# Nanobody design review: an autophagy-related protein

The target is a eukaryotic autophagy-related protein.

Target sequence: MAKSYFKQEHEFEKRRAEAARIRDKYPERIPVIVEKAERSDIPNIDKKKYLVPADLTVGQFVYVIRKRIKLSAEKAIFIFVDNVLPPTGAIMSAIYDEKKDADGFLYVTYSGENTFGYQISPQL

Starting nanobody (VHH), numbered sequentially along the chain: QLQLVESGGGLVQAGGSLRLSCTASGSTDTMGWFRQGPGKEREFVAYIYVDVGKTYYADSVKGRFTISRDNAKNTLYLQMNSLKSEDTAVYYCAAISEDNIEKQVWGKGTRVTVSS

The predicted pose of the binder on its target:
Amino acid sequence: MAKSYFKQEHEFEKRRAEAARIRDKYPERIPVIVEKAERSDIPNIDKKKYLVPADLTVGQFVYVIRKRIKLSAEKAIFIFVDNVLPPTGAIMSAIYDEKKDADGFLYVTYSGENTFGYQISPQL
Amino acid sequence: QLQLVESGGGLVQAGGSLRLSCTASGSTDTMGWFRQGPGKEREFVAYIYVDVGKTYYADSVKGRFTISRDNAKNTLYLQMNSLKSEDTAVYYCAAISEDNIEKQVWGKGTRVTVSS
């Protein structure tokens, strides 16, 4: 499911105003919302809102999420933007520029599965 | 309320070294150092993004200063080597609160004087 809990809890204009303030105050940072994929067994995250350095890679940000949820080293984690798994070497600011929401936040979903959402398909 | 306490400032000869410390009273997203020299505006020195330990430096201090953090003690360090007279300033610890990422907090500053 692509539905965001943060978007359901907060009005669009409030979200847009907050993202704009963050971008004004911290132009070298991007505002990111992190949420667990629905129905994933992976632990919940206690912090949803991140002020991510523009030059951080996806792989570095995955490490941040792993630490927050205290995920064991042997367990897999994947992140998704617009239901797409970005390359670990991709730069977070480049993803932000391409995929940010209309409210100015970048929405990131994490899961224990490499298939976004509910359905599981055989890998070829 | 997040509070920052600096220490370690003093008088040092050019070419010498000094280490500044800053202890935070709570969780931080980012910690860093700024400085203000006589008659100058406050300028960025270095910061660390706490969660991954990634560091950033002003060009004027690269290769001479090293920022680091002891996570267990919630303490930020600035190791300053090869000091020059232009490094003379009040050095301020700064942090972005993890509880409110729109809030930036400053310490009271610690004075560093580099004599020739």
């Amino acid at each position: 499911m692509a539905k965001s809990y943060f978007k359901q809890e907060h009005e669009f204009e409030k979200r847009r105003a907050e993202a704009a303030r963050i971008r004004d105050k911290y132009p070298e940072r991007i505002p990111v919302i992190v949420e667990k994929a629905e129905r994933s067994d992976i632990p919940n995250i206690d912090k949803k809102k991140y002020l991510v350095p523009a030059d951080l890679t996806v792989g570095q940000f995955v490490y941040v999420i792993r630490k927050r949820i205290k995920l064991s080293a042997e367990k897999a984690i994947f992140i998704f933007v617009d239901n797409v798994l970005p390359p670990t070497g991709a730069i977070m600011s480049a993803i932000y520029d391409e995929k940010k929401d209309a409210d100015g936040f970048l929405y990131v979903t994490y899961s224990g599965e490499n298939t976004f959402g509910y359905q599981i398909s055989p890998q070829l | 309320q997040l509070q920052l306490v600096e220490s370690g400032g003093g008088l040092v000869q050019a070419g010498g070294s000094l280490r500044l410390s800053c202890t935070a009273s709570g969780s931080t997203d980012t910690m860093g150092w700024f400085r203000q020299g006589p008659g100058k505006e406050r300028e960025f020195v270095a910061y660390i993004y706490v969660d991954v330990g990634k560091t950033y430096y002003a060009d004027s201090v690269k290769g001479r200063f090293t920022i680091s953090r002891d996570n267990a003690k919630n303490t930020l360090y600035l190791q300053m080597n090869s000091l020059k007279s232009e490094d003379t300033a009040v050095y301020y610890c700064a942090a972005i609160s993890e509880d409110n990422i729109e809030k930036q907090v400053w310490g009271k500053g610690t004075r560093v004087t580099v004599s020739s």

All structures and effects on binding described here are computed, not measured.

## D51W

The first mutant replaces binder D51 with tryptophan. The aspartate rests against target V64 and forms a backbone hydrogen bond with target K67.

Predicted affinity is essentially unchanged, and the starting design remains the baseline. W51 keeps both interactions and also lies against target K67 and R68, while binder E98 gains a backbone hydrogen bond to target K47. Covering more of this helix apparently adds little, perhaps because its lysine and arginine side chains are flexible.

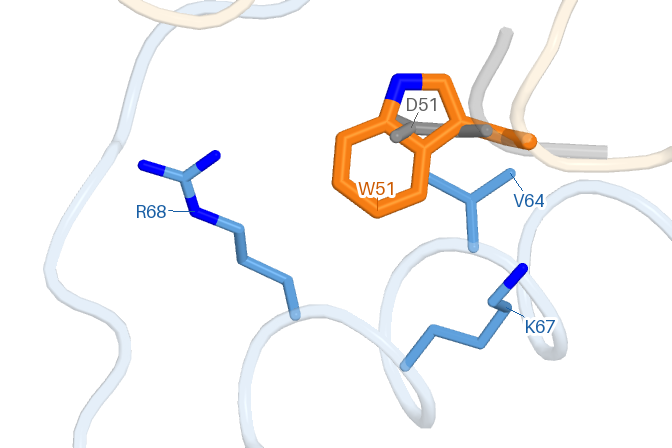
D51W beside target V64, K67 and R68, with the old side chain in gray, the new one in orange and target residues in blue. Each close-up shows one of several predicted models, with close polar atoms joined by dashes; the discussion ignores those that don't recur across predictions.

## D29L

Binder D29 forms salt bridges with target R29 and K47. This change substitutes leucine, which is similarly branched but uncharged.

Predicted affinity decreases sharply, so D29 stays. The mutant has no reliably modelled complex to inspect, but a likely explanation is that two positive target residues lose an acidic partner.

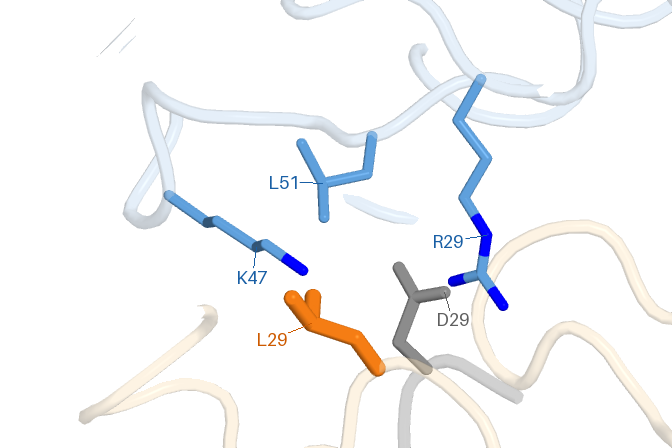
D29L with target R29, K47 and L51.

## D29E

Glutamate at the same binder position retains the charge that pairs with target R29 and K47, one carbon farther out.

The change is expected to make little difference and is not adopted. E29 keeps the bridge to R29 and loses the one to K47, instead touching target L51 and hydrogen bonding to its backbone. Taken with the leucine mutant, this suggests that charge matters more here than exact reach.

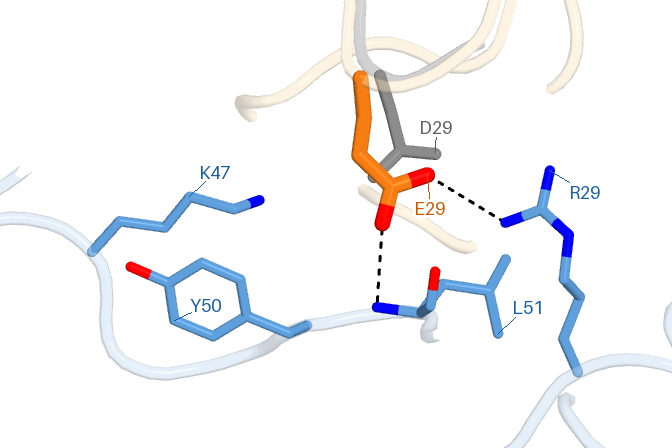
D29E with target R29, K47, Y50 and L51.

## E98D

Binder E98 lies against target K47 and forms salt bridges with it and with target R68. This mutant shortens the acid by one carbon.

The change is expected to help, and it enters the baseline. D98 gives up R68 but keeps its interactions with K47, adds contact with target Y50 and L51, and hydrogen bonds to the L51 backbone. Nearby, binder I101 trades contact with target K49 for I22, K25 and Y26, and binder E102 is no longer close to the like charge of target E18. Binder D29 loses its bridge to target R29. The shorter acid may let the loop sit more comfortably along the target strand, though so many shifts make a single cause hard to identify.

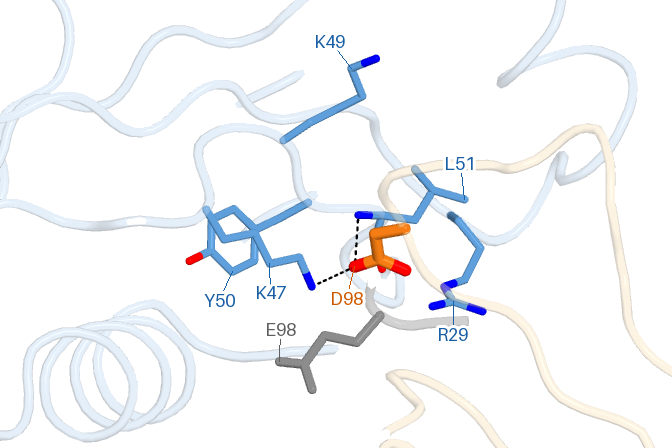
E98D with target K47, Y50 and L51, the old binder superimposed on the new pose.

## D98I

Isoleucine now replaces binder D98, which pairs with target K47, touches Y50 and L51, and hydrogen bonds to the target backbone.

A large decrease in predicted affinity follows, and the baseline keeps D98. No dependable binding geometry emerges. Isoleucine could in principle suit the neighboring tyrosine and leucine, but its side chain can form neither a salt bridge nor a hydrogen bond, which probably matters more.

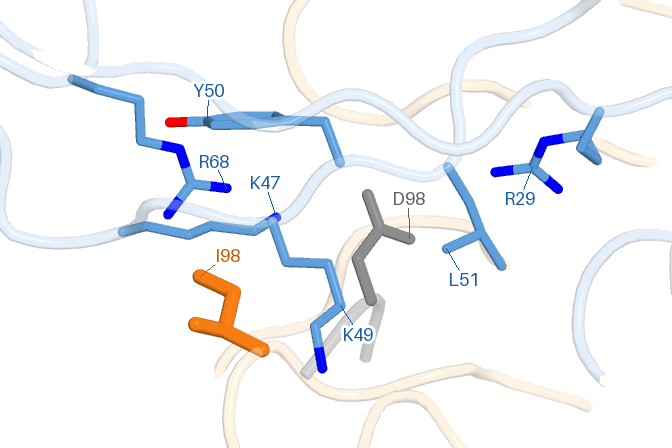
D98I overlaid on the baseline pose, near target K47, Y50, L51 and R68.

## D98M

This mutant exchanges binder D98, the partner of target K47 and the L51 backbone, for flexible, unbranched methionine.

It is expected to hurt badly and is set aside. The nanobody's placement is again uncertain. Since a more adaptable chain also fares poorly, isoleucine's branching is unlikely to be the whole problem.

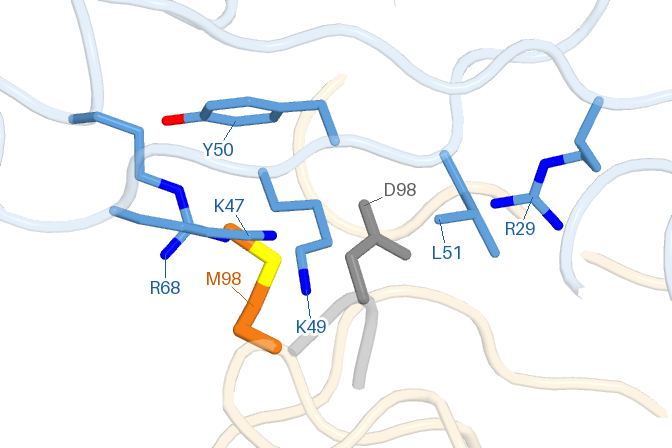
D98M overlaid on the baseline pose, near target K47, Y50, L51 and R68.

## D98F

Phenylalanine puts an aromatic ring where binder D98 meets target K47, Y50 and L51.

Predicted affinity decreases steeply, with no trustworthy model of the complex, so D98 is retained. Three differently shaped nonpolar residues now share this outcome, whereas both acids support a defined interface. The simplest inference is that this position needs its carboxylate.

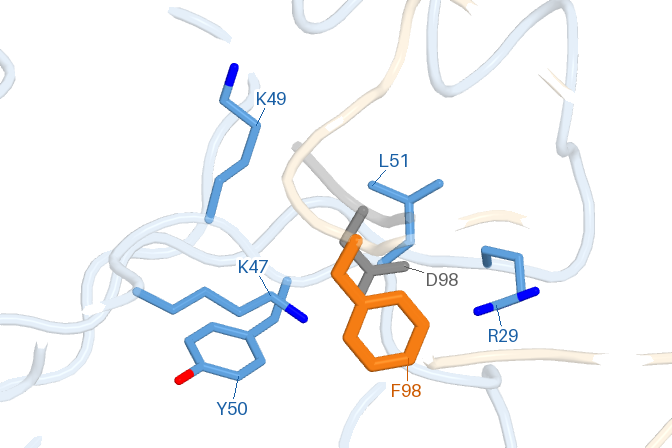
D98F overlaid on the baseline pose, among target R29, K47, K49, Y50 and L51.

## Y49R

Binder Y49 sits against target P53 and L56, both nonpolar. Here it becomes arginine.

The change is expected to hurt severely, and the baseline stands. The modelling does not settle on a bound arrangement. Arginine probably covers this patch less well than an aromatic ring, and it brings positive charge toward a site already rich in lysine and arginine.

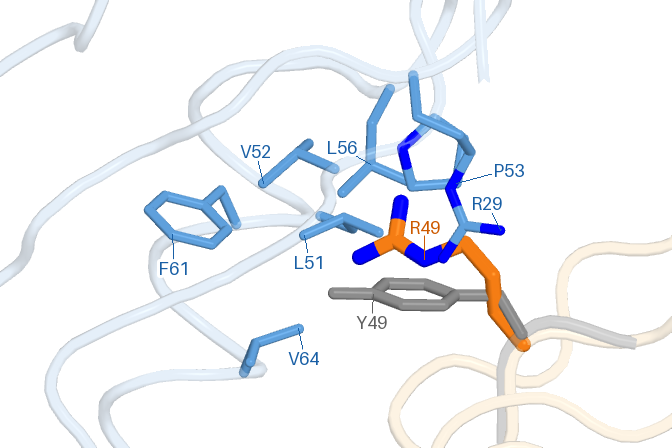
Y49R placed on the baseline pose, with target R29, L51, P53, L56 and V64.

## Y49Q

Glutamine, polar but neutral, takes the place of the binder Y49 ring that covers target P53 and L56.

Predicted affinity decreases greatly, so this change is also dropped. The nanobody adopts a different pose, in which Q49 touches target Y63. Because glutamine adds no charge, repulsion alone cannot explain the losses at this position; removal of the ring is the more likely common cause.

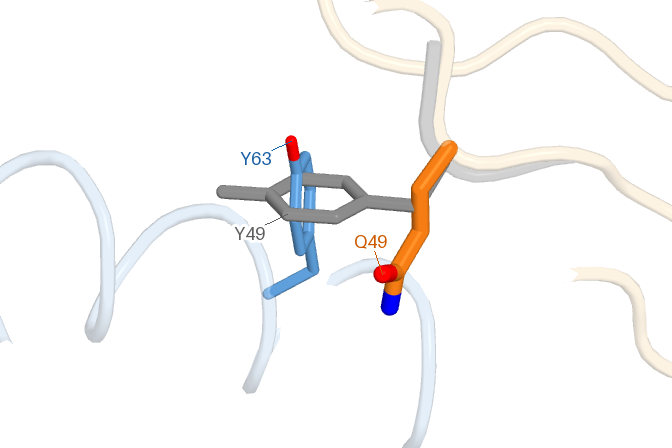
Y49Q with target Y63, the old binder superimposed on the new pose.

## Y49K

The next change offers target P53 and L56 a lysine, with its amine-tipped hydrocarbon chain, in place of binder Y49.

The result is another large decrease in predicted affinity, and tyrosine stays. There is no convincing pose from which to read contacts. All three replacements fit the idea that a flexible chain with a polar end is a poor substitute for a broad ring on this patch.

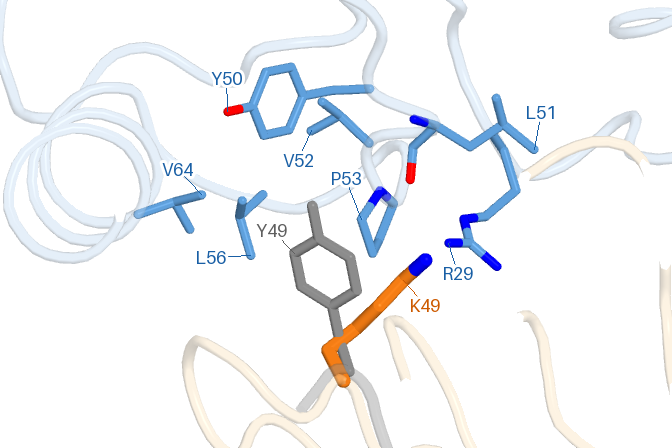
Y49K placed on the baseline pose, with target R29, L51, P53, L56 and V64.

## V52L

Binder V52 touches Q60 and Y63 on a target helix. Leucine adds a carbon and moves the branch point away from the backbone.

Predicted affinity increases, making V52L/E98D the baseline. L52 keeps target Y63, leaves Q60, and reaches L56 and V64, a more hydrophobic setting that plausibly accounts for the gain. Elsewhere, binder D29 recovers its bridge to target R29, and binder I96 meets target L51. Binder D98 gains a bridge to target R68 while losing its Y50 contact and its hydrogen bond to the L51 backbone, so that bond appears dispensable. Binder K54 also loses a hydrogen bond to the backbone of target D55.

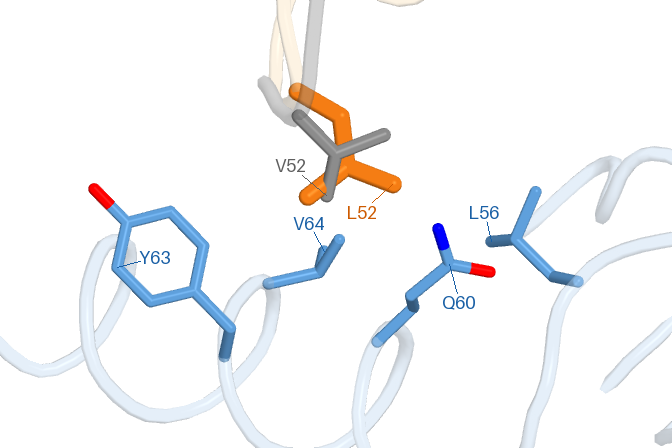
V52L with target L56, Q60, Y63 and V64.

## Q104E

Binder Q104 leans on target Y26. Glutamate preserves its approximate shape and adds a negative charge.

This is expected neither to help nor to hurt, and Q104 remains. E104 lies against target K25, forms a salt bridge with it and hydrogen bonds to Y26. Meanwhile, binder D29 switches from target R29 to R68, binder D98 loses R68, and binder I96 loses target L51. These shifts may offset the gains, or the new charge pair may only just repay the cost of shedding water.

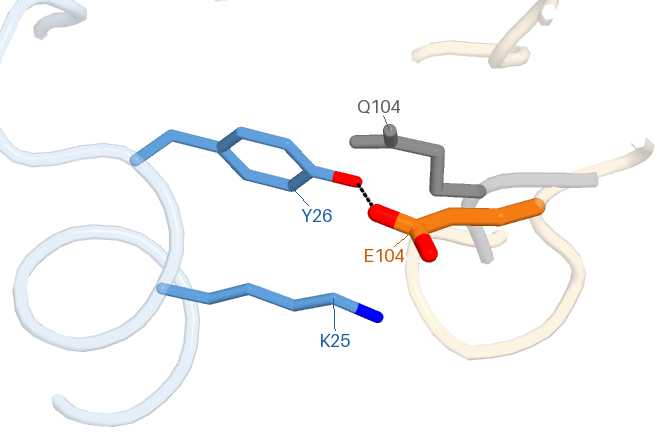
Q104E with target K25 and Y26.

## L52P

Proline is substituted for binder L52, which nestles among target L56, Y63 and V64.

Predicted affinity decreases dramatically, and leucine is kept. The mutant cannot be positioned on the target with any certainty. Proline has less reach, restricts the backbone and lacks an amide hydrogen, so it may both vacate the patch and distort the loop.

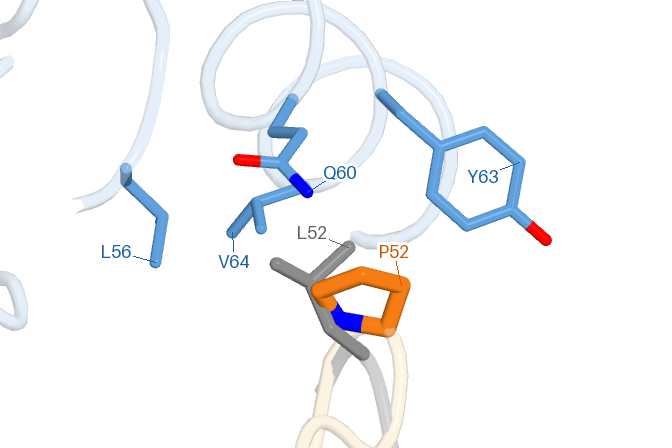
L52P overlaid on the baseline pose, with target L56, Q60, Y63 and V64.

## T30S

Binder T30 hydrogen bonds to target R29. Serine retains the hydroxyl and removes a methyl group.

The change is expected to help, and the baseline becomes T30S/V52L/E98D. S30 preserves the hydrogen bond, and binder Y47 now both touches and hydrogen bonds to the same target arginine. Removing the methyl may give R29 room to engage both residues, in which case the benefit comes through a neighbor.

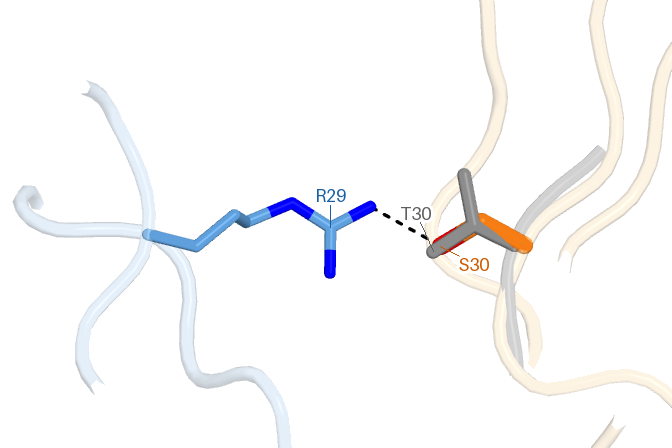
T30S with target R29.

## L52I

This mutant swaps binder L52, in contact with target L56, Y63 and V64, for its isomer isoleucine.

Predicted affinity decreases, and the change is not carried forward. I52 touches the same target residues, so its own contacts do not explain the loss. Branching next to the backbone may shift the surrounding fit: binder K54 loses target L56, binder I96 loses target L51, and binder D29 moves from target R29 to R68. Binder D98 regains target Y50 and the L51 backbone hydrogen bond, evidently without making up the difference.

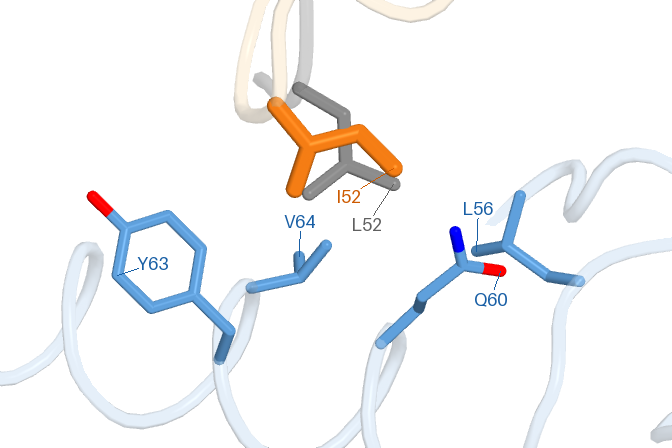
L52I with target L56, Q60, Y63 and V64.

## L52W

Tryptophan brings a double ring to the spot where binder L52 meets target L56, Y63 and V64.

It is expected to hurt a great deal, leaving the baseline as it is. No reliable complex is obtained, plausibly because the ring is too bulky for the space. With valine, isoleucine and proline also trailing leucine, this patch seems to select for shape as well as hydrophobicity.

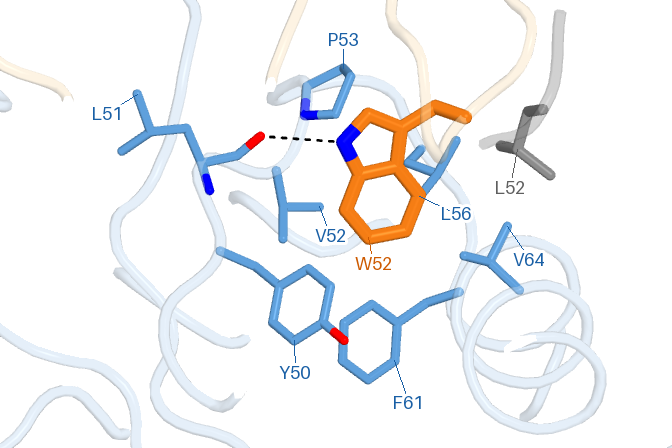
L52W overlaid on the baseline pose, with target P53, L56, F61 and V64.

## I101L

Binder I101 contacts target I22, K49 and L51 and makes a backbone hydrogen bond with target Y26. This change converts it to leucine.

Predicted affinity holds about level, so the baseline keeps I101. L101 preserves the hydrogen bond and the K49 and L51 contacts, exchanging target I22 for Y50. Unlike binder position 52, this site appears to accommodate either isomer.

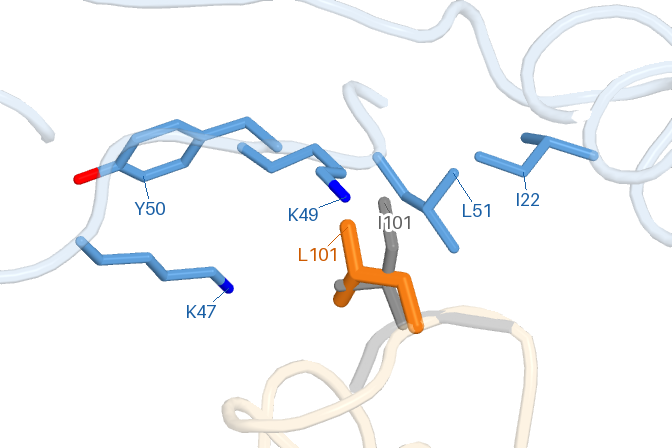
I101L with target I22, K47, K49, Y50 and L51.

## T30S/V52L/E98D

The best design carries T30S/V52L/E98D, and its predicted affinity is far higher than that of the starting nanobody. Its interface is modelled with confidence.

Final sequence: QLQLVESGGGLVQAGGSLRLSCTASGSTDSMGWFRQGPGKEREFVAYIYVDLGKTYYADSVKGRFTISRDNAKNTLYLQMNSLKSEDTAVYYCAAISDDNIEKQVWGKGTRVTVSS

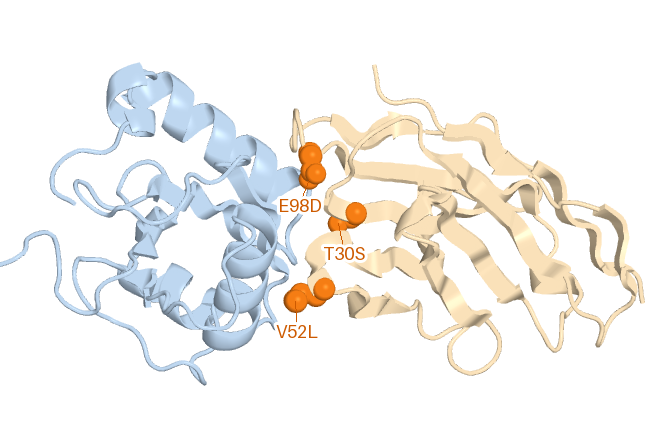
The whole final complex, with the target in pale blue, the binder in pale orange and the T30S/V52L/E98D side chains as orange spheres.

## What this target wants from a binder

The predictions favor well-fitted hydrophobic contacts flanked by acids. Binder Y49 supplies a ring for target P53 and L56, and leucine is the best residue tried at binder position 52 for target L56, Y63 and V64. Binder I96 and I101 cover a second patch around target I22, Y26 and L51, with leucine equally acceptable at 101.

Target R29, K47 and R68 favor negative partners. Either acid serves at binder position 29, while aspartate is preferred at 98. A small hydroxyl side chain at binder position 30 works alongside binder Y47 to hold target R29. In the final model, binder K54 and Y56 also engage target D55, and binder E102 pairs with target R21, although no mutant tests their importance.

The predictions argue against nonpolar replacements for the acids at binder positions 29 and 98, flexible polar or basic residues at 49, and proline, tryptophan or branching next to the backbone at 52. Extra bulk at binder position 51 and an added salt bridge at 104 bring no clear benefit. Every predicted gain here comes from keeping a side chain's chemistry and adjusting its size by a single carbon.